# Mutating a minibinder against the BTB domain of BTB/POZ domain-containing protein 17

The target is the BTB domain of human BTB/POZ domain-containing protein 17.

Target sequence: SDVVLRVQAAGTDEVRVFHAHRLLLGLHSELFLELLSNQSEAVLQEPQDCAAVFDKFIRYLYCGELTVLL

Starting binder sequence: MLLAKIAIEIVRGLIVRARASGSTEIARMLVEQFGDTRRMLESVIARLRARIAADPDDEADRRMLREATSLYNELMRLRGPVEAIRERAERNN

Backbone model:
Amino acid sequence: SDVVLRVQAAGTDEVRVFHAHRLLLGLHSELFLELLSNQSEAVLQEPQDCAAVFDKFIRYLYCGELTVLL
Amino acid sequence: MLLAKIAIEIVRGLIVRARASGSTEIARMLVEQFGDTRRMLESVIARLRARIAADPDDEADRRMLREATSLYNELMRLRGPVEAIRERAERNN
């Protein structure tokens, strides 16, 4: 892990912490590439419904893309 | 709405890969990702509509609803391609 994502559900004090890899996130999202270009930590403010499923989205990046290549 | 934008990027990428390879595994992943993204956006929109009904003058919520709706419409324009790939994968199984 070379980057930390802190996702705060908007309007709450709830924060979820995810450890990830800059290269994997950037390969699949230009938005992540730009966000993480000069820093190893990012804070995201997301709607409560999006923040609650963010773990699943990260898993899609890791599991789905890597598995598909096989 | 960064997460929704990323989810749509992933769906677009899976469509390209499924067309290029014909893989039933890619097709299954595409259908799952599309459905999860659709349900997430529907949930966001439903919550925003409820919040706006309770406080109609909240400009931030109205702006967010407009963005979420635009992203939902963008995702739904991919529904045809996703269905075509699913149907092809089922014929080839």
């Amino acid at each position: 892990s070379d980057v930390v994502l802190r996702v705060q559900a908007a309007g709450t004090d709830e924060v979820r912490v995810f450890h990830a890899h800059r290269l994997l996130l950037g390969l699949h999202s230009e938005l992540f590439l730009e966000l993480l270009s000069n820093q190893s930590e990012a804070v995201l403010q997301e709607p409560q419904d999006c923040a609650a499923v963010f773990d699943k989205f990260i898993r899609y990046l890791y599991c789905g893309e890597l598995t598909v290549l096989l | 709405m960064l997460l929704a934008k990323i989810a749509i990027e992933i769906v677009r990428g899976l469509i390209v890969r499924a067309r290029a390879s014909g893989s039933t595994e890619i097709a299954r992943m595409l259908v799952e990702q599309f459905g999860d993204t659709r349900r997430m956006l529907e949930s966001v929109i439903a919550r925003l509509r409820a919040r706006i009904a309770a406080d109609p003058d909240d400009e931030a919520d109205r702006r967010m609803l407009r963005e979420a709706t635009s992203l939902y419409n963008e995702l739904m324009r991919l529904r045809g391609p996703v269905e075509a790939i699913r149907e092809r994968a089922e014929r080839n199984n």

All structures and binding effects described here come from computation rather than experiment.

## I6H

Q: The starting design, our first baseline, has no reliable modelled position on the target. What happens when Ile6, in the binder's first helix, becomes histidine?

A: The variant is predicted to bind worse and is dropped. Its placement is also uncertain, so no contact explains the result.

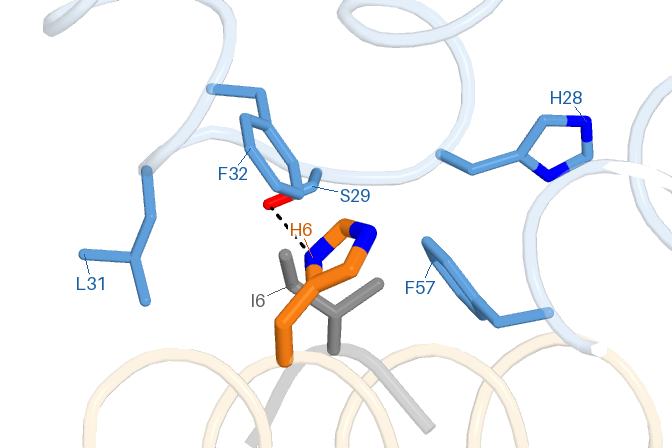
I6H near target Leu31, Phe32 and Phe57, with the old side chain in gray, the new one in orange and target residues in blue. Only one of the repeated predictions is pictured each time, with dashes for its possible hydrogen bonds; the discussion ignores those that don't recur across predictions.

## K5F+S43H

Q: Binder Lys5 in helix 1 becomes phenylalanine, and Ser43 in helix 2 becomes histidine. Neither has known target contacts. How do the two rings fare?

A: Predicted binding is worse, and the baseline stays. The binder still lacks a dependable pose, and the two effects cannot be separated.

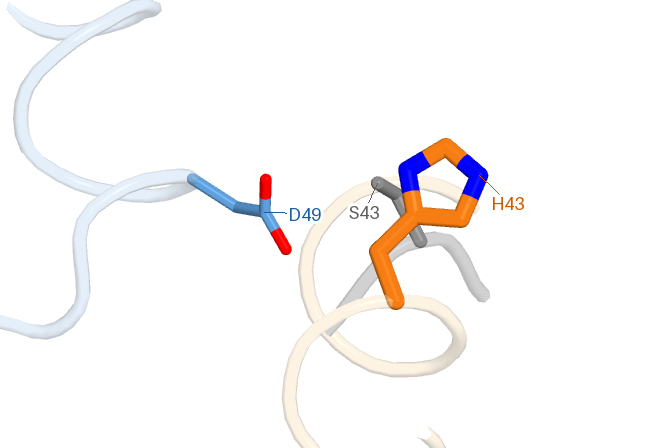
S43H beside target Asp49.

## I26D+E32K

Q: In binder helix 2, Ile26 becomes aspartate and Glu32 becomes lysine, with no partners established for either original residue. Does rearranging charge matter?

A: This variant is predicted to bind about as well as the baseline and is not kept. Neither new side chain holds a lasting contact with the target, which may be why little changes.

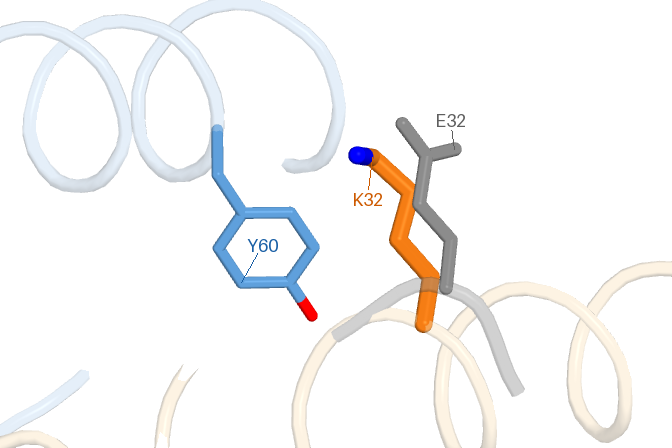
E32K beside target Tyr60.

## I6S+A7Y

Q: In binder helix 1, whose contacts are undefined, Ile6 shrinks to serine while Ala7 grows to tyrosine. What follows?

A: The pair is predicted to bind worse and is set aside. With no trustworthy pose, the structural cause remains open.

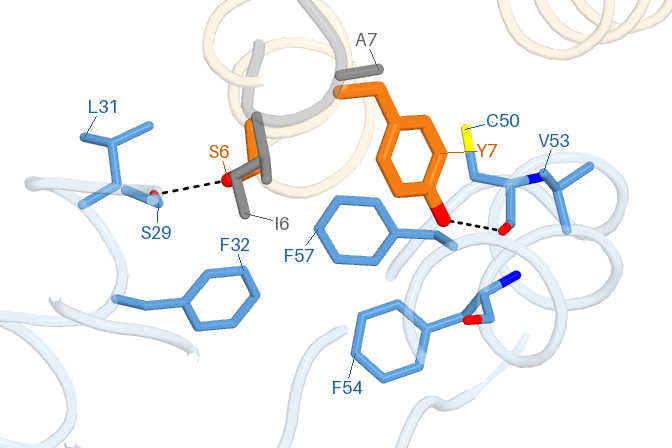
I6S+A7Y near target Leu31, Phe32, Phe54 and Phe57.

## K5R

Q: Binder Lys5, with no assigned partner in the baseline, becomes arginine. What does a different positive group do in helix 1?

A: Predicted binding is essentially unchanged, so lysine stays. Arg5 only grazes target Leu31, and a conservative swap with so little contact plausibly has little to offer.

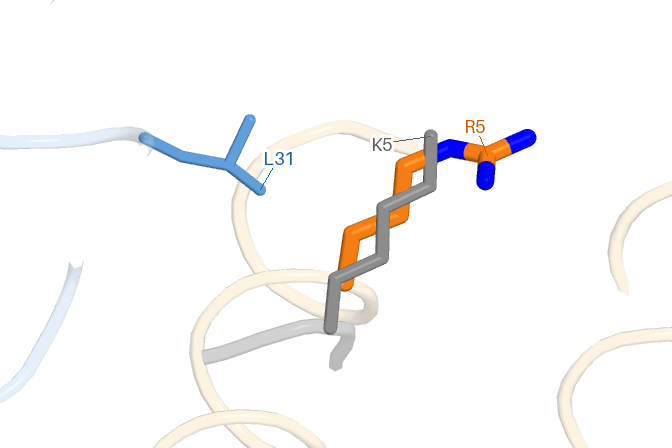
K5R beside target Leu31.

## V44A

Q: Val44 lies in binder helix 2, its relation to the target unresolved. What comes of trimming it to alanine?

A: The variant is predicted to bind worse, and valine is retained. Alanine offers less nonpolar surface, but neither design is placed securely enough to show whether that is the cause.

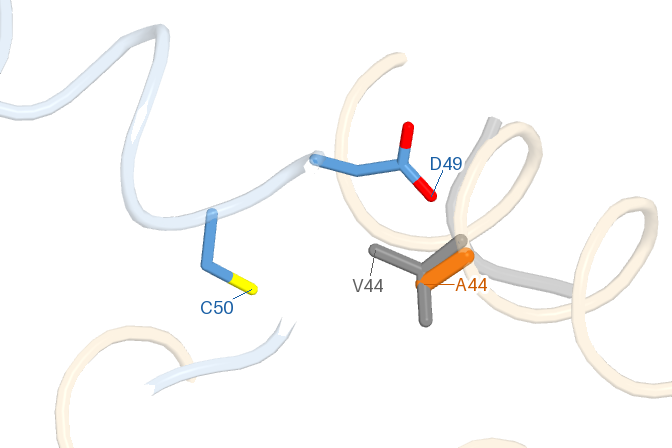
V44A near target Asp49 and Cys50.

## L3Y+D36P

Q: Binder Leu3 in helix 1 becomes tyrosine, and Asp36 in helix 2 becomes proline. Their baseline contacts are unknown. How does the variant compare?

A: It is predicted to bind worse and is discarded, again without a clear pose. Proline lacks the backbone hydrogen bond donor that a helix uses and could disturb helix 2, though tyrosine may contribute too.

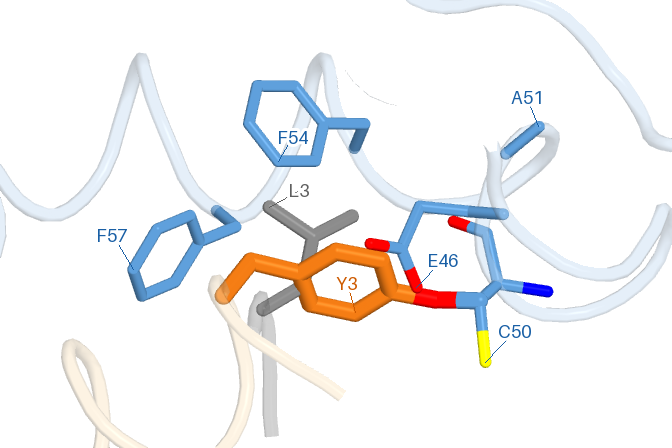
L3Y near target Glu46, Cys50, Phe54 and Phe57.

## L2F+R79E

Q: Binder Leu2 in helix 1 becomes phenylalanine, and Arg79 in helix 3 becomes glutamate. Neither has a defined partner beforehand. What is the effect?

A: The variant is predicted to bind better and becomes the baseline, now with a defined pose. Phe2 nestles against target Leu31, Phe32, Leu35 and Leu44 and makes a backbone hydrogen bond to target Glu46. Binder Glu79 has no persistent target contact. An aromatic anchor in a hydrophobic pocket is an attractive explanation, but neither mutation is tested alone.

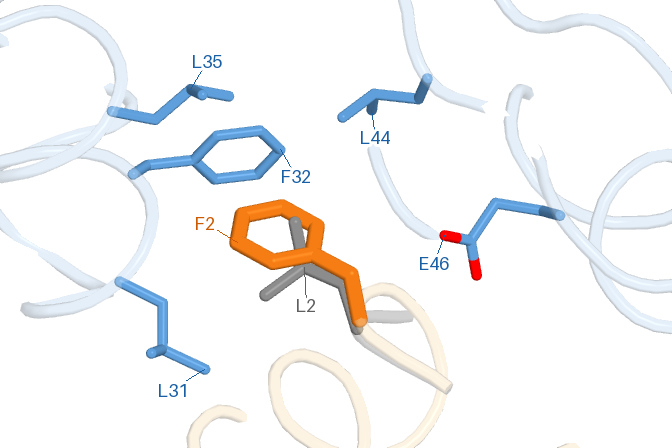
L2F among target Leu31, Phe32, Leu35, Leu44 and Glu46.

## Q33A

Q: Gln33 in binder helix 2 rests against target Phe57 and Tyr60. What happens when it becomes alanine?

A: The variant is predicted to bind far better, and Q33A is carried forward. Ala33 still touches target Tyr60, while binder Ile10 and Thr37 now reach target Phe57. Binder Glu32 loses its hydrogen bond to Tyr60. Removing a long polar side chain probably lets both helices settle around the aromatic patch, outweighing the lost bond.

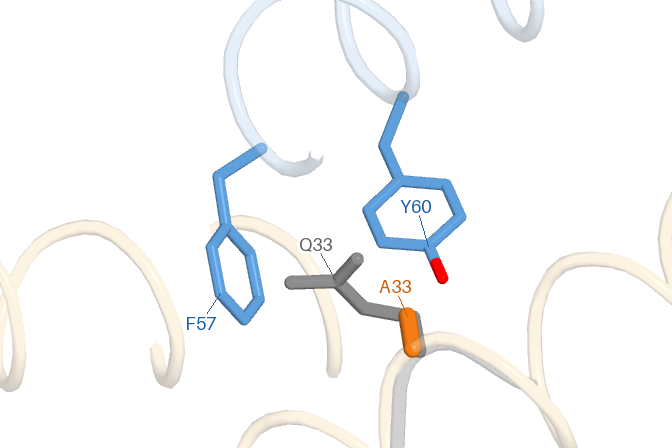
Q33A beside target Phe57 and Tyr60.

## E9R+E32D

Q: Binder Glu9 in helix 1 touches target Leu31 and hydrogen bonds to target Ser29 and the Glu30 backbone. Binder Glu32 in helix 2 leans on target Tyr60. What if they become arginine and aspartate, respectively?

A: Predicted binding is far worse, and the pair is rejected. Arg9 forms a salt bridge with Glu30 and still touches Ser29, but loses the hydrogen bonds and the Leu31 contact. Asp32 adds a backbone hydrogen bond to Tyr60. Binder Arg17 also gains a salt bridge with target Glu65, while binder Met1 leaves target Pro47. The new charge pairs may be poor compensation for glutamate's hydrogen bond acceptors, although this variant cannot apportion blame.

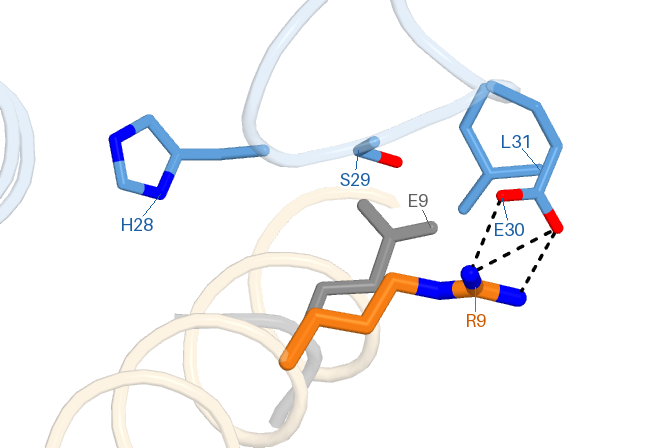
E9R near target His28, Ser29, Glu30 and Leu31.

## I26H+E32D

Q: In binder helix 2, Ile26 contacts target Thr67 and Glu32 contacts target Tyr60. How do histidine at 26 and aspartate at 32 perform?

A: Together they are predicted to bind better, and both join the baseline. His26 keeps the Thr67 contact, while Asp32 stays against Tyr60 and adds a backbone hydrogen bond to it. The shorter acid may allow a closer approach, though the credit belongs to the pair. Since E32D appears here too, E9R is the likelier culprit in the previous variant.

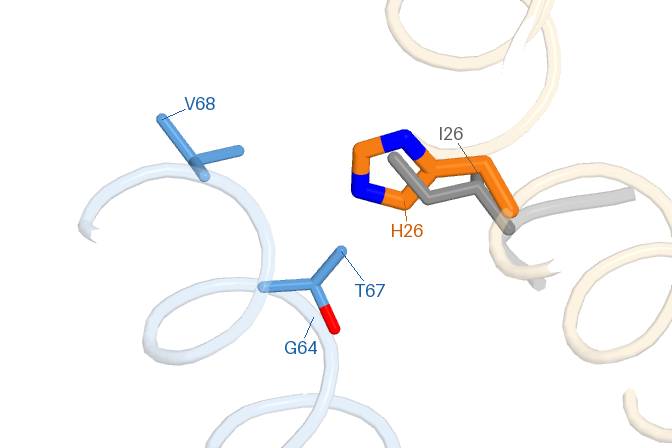
I26H near target Gly64, Thr67 and Val68.

## I6A

Q: Ile6 in binder helix 1 now lies against target Leu31 and Phe32. What does alanine do in its place?

A: The variant is predicted to bind better and takes over as baseline. Ala6 touches only Phe32, and binder His26 leaves target Thr67. However, binder Leu3 reaches target Val53, binder Glu9 hydrogen bonds to the target Leu31 backbone, and binder Arg17 meets target His28. A small nonpolar residue seems to let the whole helix sit more snugly. That fits the earlier results with bulky histidine and polar serine, though both lacked a clear pose and serine came with A7Y.

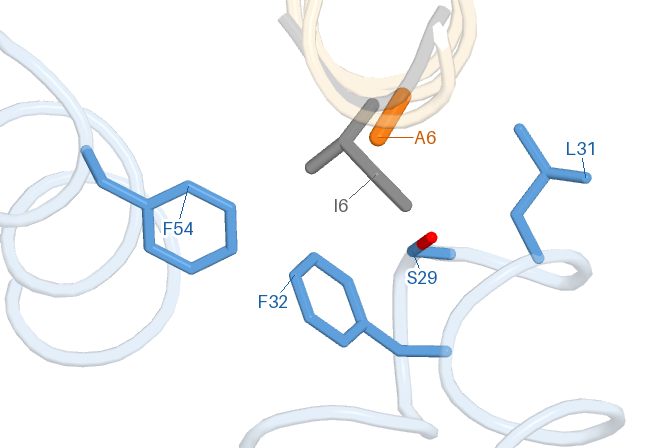
I6A near target Ser29, Leu31, Phe32 and Phe54.

## L3R+D36W

Q: Binder Leu3 in helix 1 sits among target Cys50, Val53, Phe54 and Phe57, with a backbone hydrogen bond to Glu46. Binder Asp36 in helix 2 forms a salt bridge with target Lys56, lies against Phe57 and Tyr60, and hydrogen bonds to the latter. What happens with arginine at 3 and tryptophan at 36?

A: The variant is predicted to bind far worse and is abandoned. It can no longer be placed reliably on the target. Putting a charge into a hydrophobic patch and replacing a well-paired acid with a bulky ring could each be responsible.

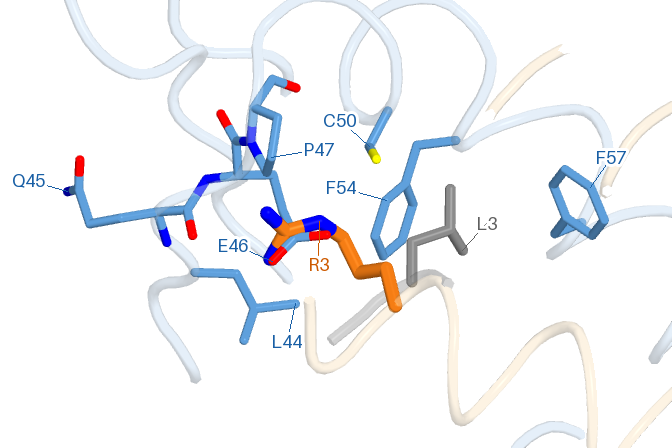
L3R, with the variant overlaid on the baseline pose, near target Glu46, Cys50, Phe54 and Phe57.

## A7Q+D36T

Q: Binder Ala7 in helix 1 touches target Phe57, while binder Asp36 engages target Lys56, Phe57 and Tyr60. How do glutamine at 7 and threonine at 36 compare?

A: They are predicted to bind far worse, so the baseline holds. Gln7 still meets Phe57. Thr36 touches target Val53 and Phe57 and hydrogen bonds to Lys56, but gives up Tyr60, and the salt bridge passes to binder Asp32. Binder Leu3 trades Val53 and Phe57 for target Leu44 and Glu46, and binder Arg17 leaves target His28. Either added bulk at 7 or the altered polar network at 36 could be shifting the helices.

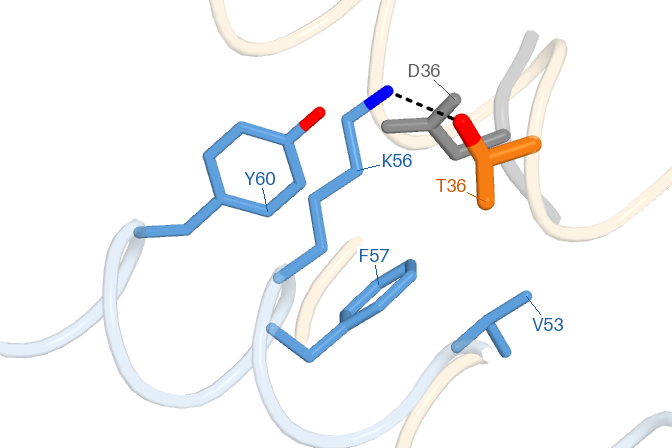
D36T near target Val53, Lys56, Phe57 and Tyr60.

## G13S+S43A

Q: Binder Gly13 in helix 1 has no consistent target contact, while Ser43 in helix 2 touches and hydrogen bonds to target Asp49. What follows when they become serine and alanine, respectively?

A: Binding is predicted to be worse, and neither mutation is kept. Ser13 touches and hydrogen bonds to target His28, while Ala43 stays against Asp49 without the bond. Binder Leu3 loses target Val53 and Phe57, and binder Ala33 loses a backbone hydrogen bond to target Tyr60. The new contact may come at the expense of the wider fit.

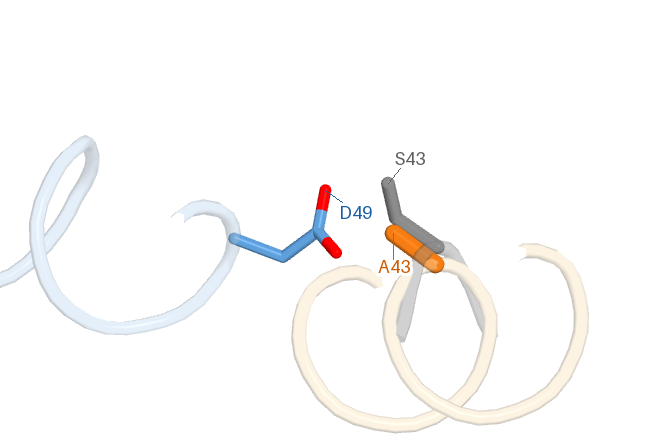
S43A beside target Asp49.

## R39M+D58S

Q: Binder Arg39 in helix 2 becomes methionine, and Asp58 in a binder loop becomes serine. Neither original residue maintains contact with the target. What is the result?

A: The variant is predicted to bind far worse and is dropped. Neither new residue engages the target steadily, and binder His26 regains target Thr67, so the contacts do not explain the loss. An effect on the binder's own fold is one possibility.

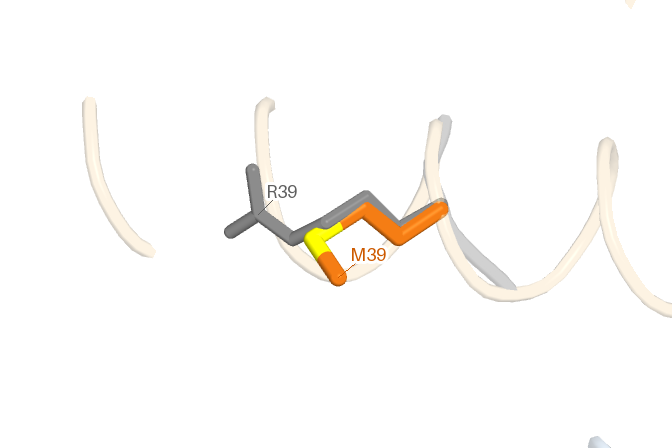
R39M, with no target residue near enough to be drawn.

## F2M

Q: Phe2 in binder helix 1 occupies the pocket of target Leu31, Phe32, Leu35 and Leu44, with a backbone hydrogen bond to Glu46. How does methionine fare there?

A: It is predicted to bind far worse, and phenylalanine stays. Met2 keeps the same partners, but binder Leu3 exchanges target Val53 and Phe57 for Glu46, and binder Glu9 loses its bond to the target Leu31 backbone. A rigid, broad ring probably positions helix 1 in a way that flexible methionine cannot, which also fits the uncertain poses with leucine here.

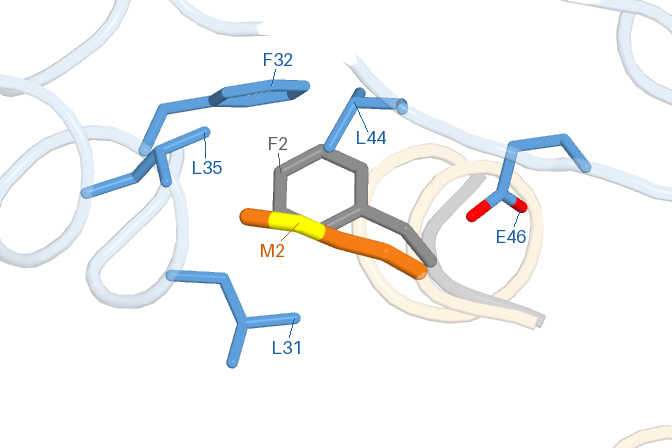
F2M among target Leu31, Phe32, Leu35, Leu44 and Glu46.

## L3F+M64Y

Q: Binder Leu3 contacts the target patch of Cys50, Val53, Phe54 and Phe57, while Met64 in binder helix 3 just brushes target Pro47. What do phenylalanine at 3 and tyrosine at 64 bring?

A: Predicted binding is far worse, leaving the baseline unchanged. Phe3 keeps leucine's partners and also presses on target Glu46, while Tyr64 finds no stable partner. Binder Ala33 gains target Phe57, but binder Phe2, Glu9 and Asp32 lose hydrogen bonds to target Glu46, Leu31 and Tyr60, respectively. The larger ring at 3 may wedge the interface out of alignment, though M64Y cannot be excluded.

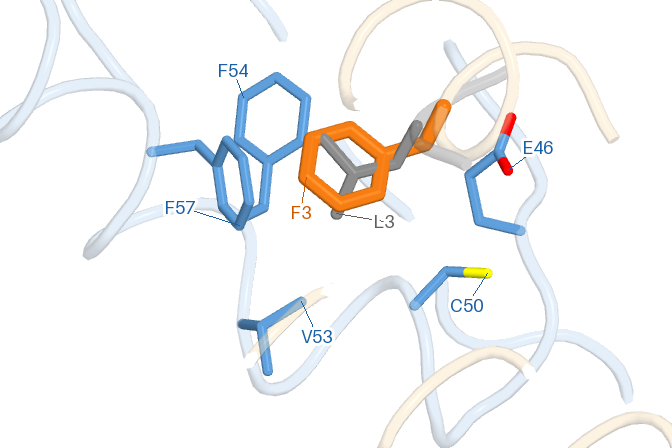
L3F near target Glu46, Cys50, Val53, Phe54 and Phe57.

## G13S

Q: Gly13 in binder helix 1 has no regular partner on the target. What does serine do here as a single mutation?

A: The variant is predicted to bind far worse, so glycine remains. Ser13 again touches and hydrogen bonds to target His28. Binder Leu3 slips from target Val53 and Phe57 toward Glu46, and binder Asp32 loses its backbone hydrogen bond to target Tyr60. Even a small side chain here appears to displace helix 1. G13S could therefore account for the earlier loss with G13S+S43A, where S43A may even have softened the effect.

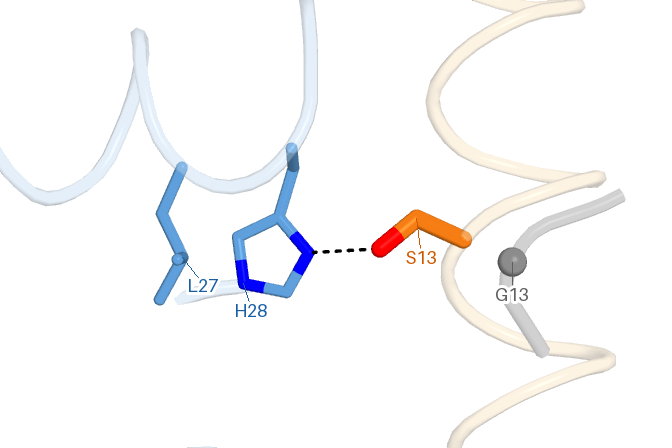
G13S beside target Leu27 and His28.

## L2F+I6A+I26H+E32D+Q33A+R79E

The best design overall carries these mutations. It has a confidently modelled interface and is predicted to bind far better than the starting design.

Final binder sequence: MFLAKAAIEIVRGLIVRARASGSTEHARMLVDAFGDTRRMLESVIARLRARIAADPDDEADRRMLREATSLYNELMRLEGPVEAIRERAERNN

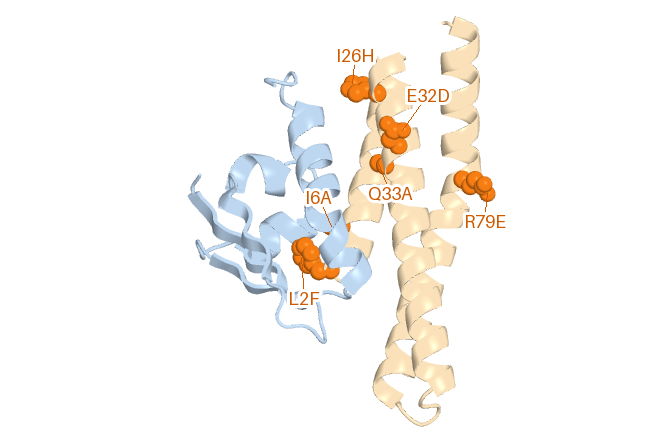
The final complex, with the target in pale blue, the binder in pale orange and the side chains that differ from the start as orange spheres.

## What this target wants from a binder

The predictions favor a hydrophobic anchor at the start of binder helix 1: phenylalanine at 2 for the target pocket of Leu31, Phe32, Leu35 and Leu44, and leucine at 3 for target Cys50, Val53, Phe54 and Phe57. Binder Ile10, Met29 and Met40 extend the nonpolar surface around target Phe57 and Tyr60.

They also favor very small residues where the helices approach the target, namely alanine at binder positions 6 and 33 and glycine at 13. Alanine at 7 may belong in this group, though it is only ever changed in pairs.

Around that core, the favored design matches polar partners. Binder Glu9 hydrogen bonds to target Ser29 and the adjoining backbone, binder Asp36 pairs with target Lys56 and Tyr60, and binder Asp32 also meets Tyr60. Binder Arg17 and Arg47 form salt bridges with target Glu65 and Asp49, respectively.

The predictions argue against replacing the ring at binder position 2 or enlarging the small residues. Less certainly, because the mutations come in pairs, they disfavor charge or aromatic bulk at 3, losing the acids at 9 and 36, and replacing Arg39 and Asp58 despite their lack of steady target contacts. A new hydrogen bond or salt bridge is not expected to help if it unsettles the fit of the surrounding helices.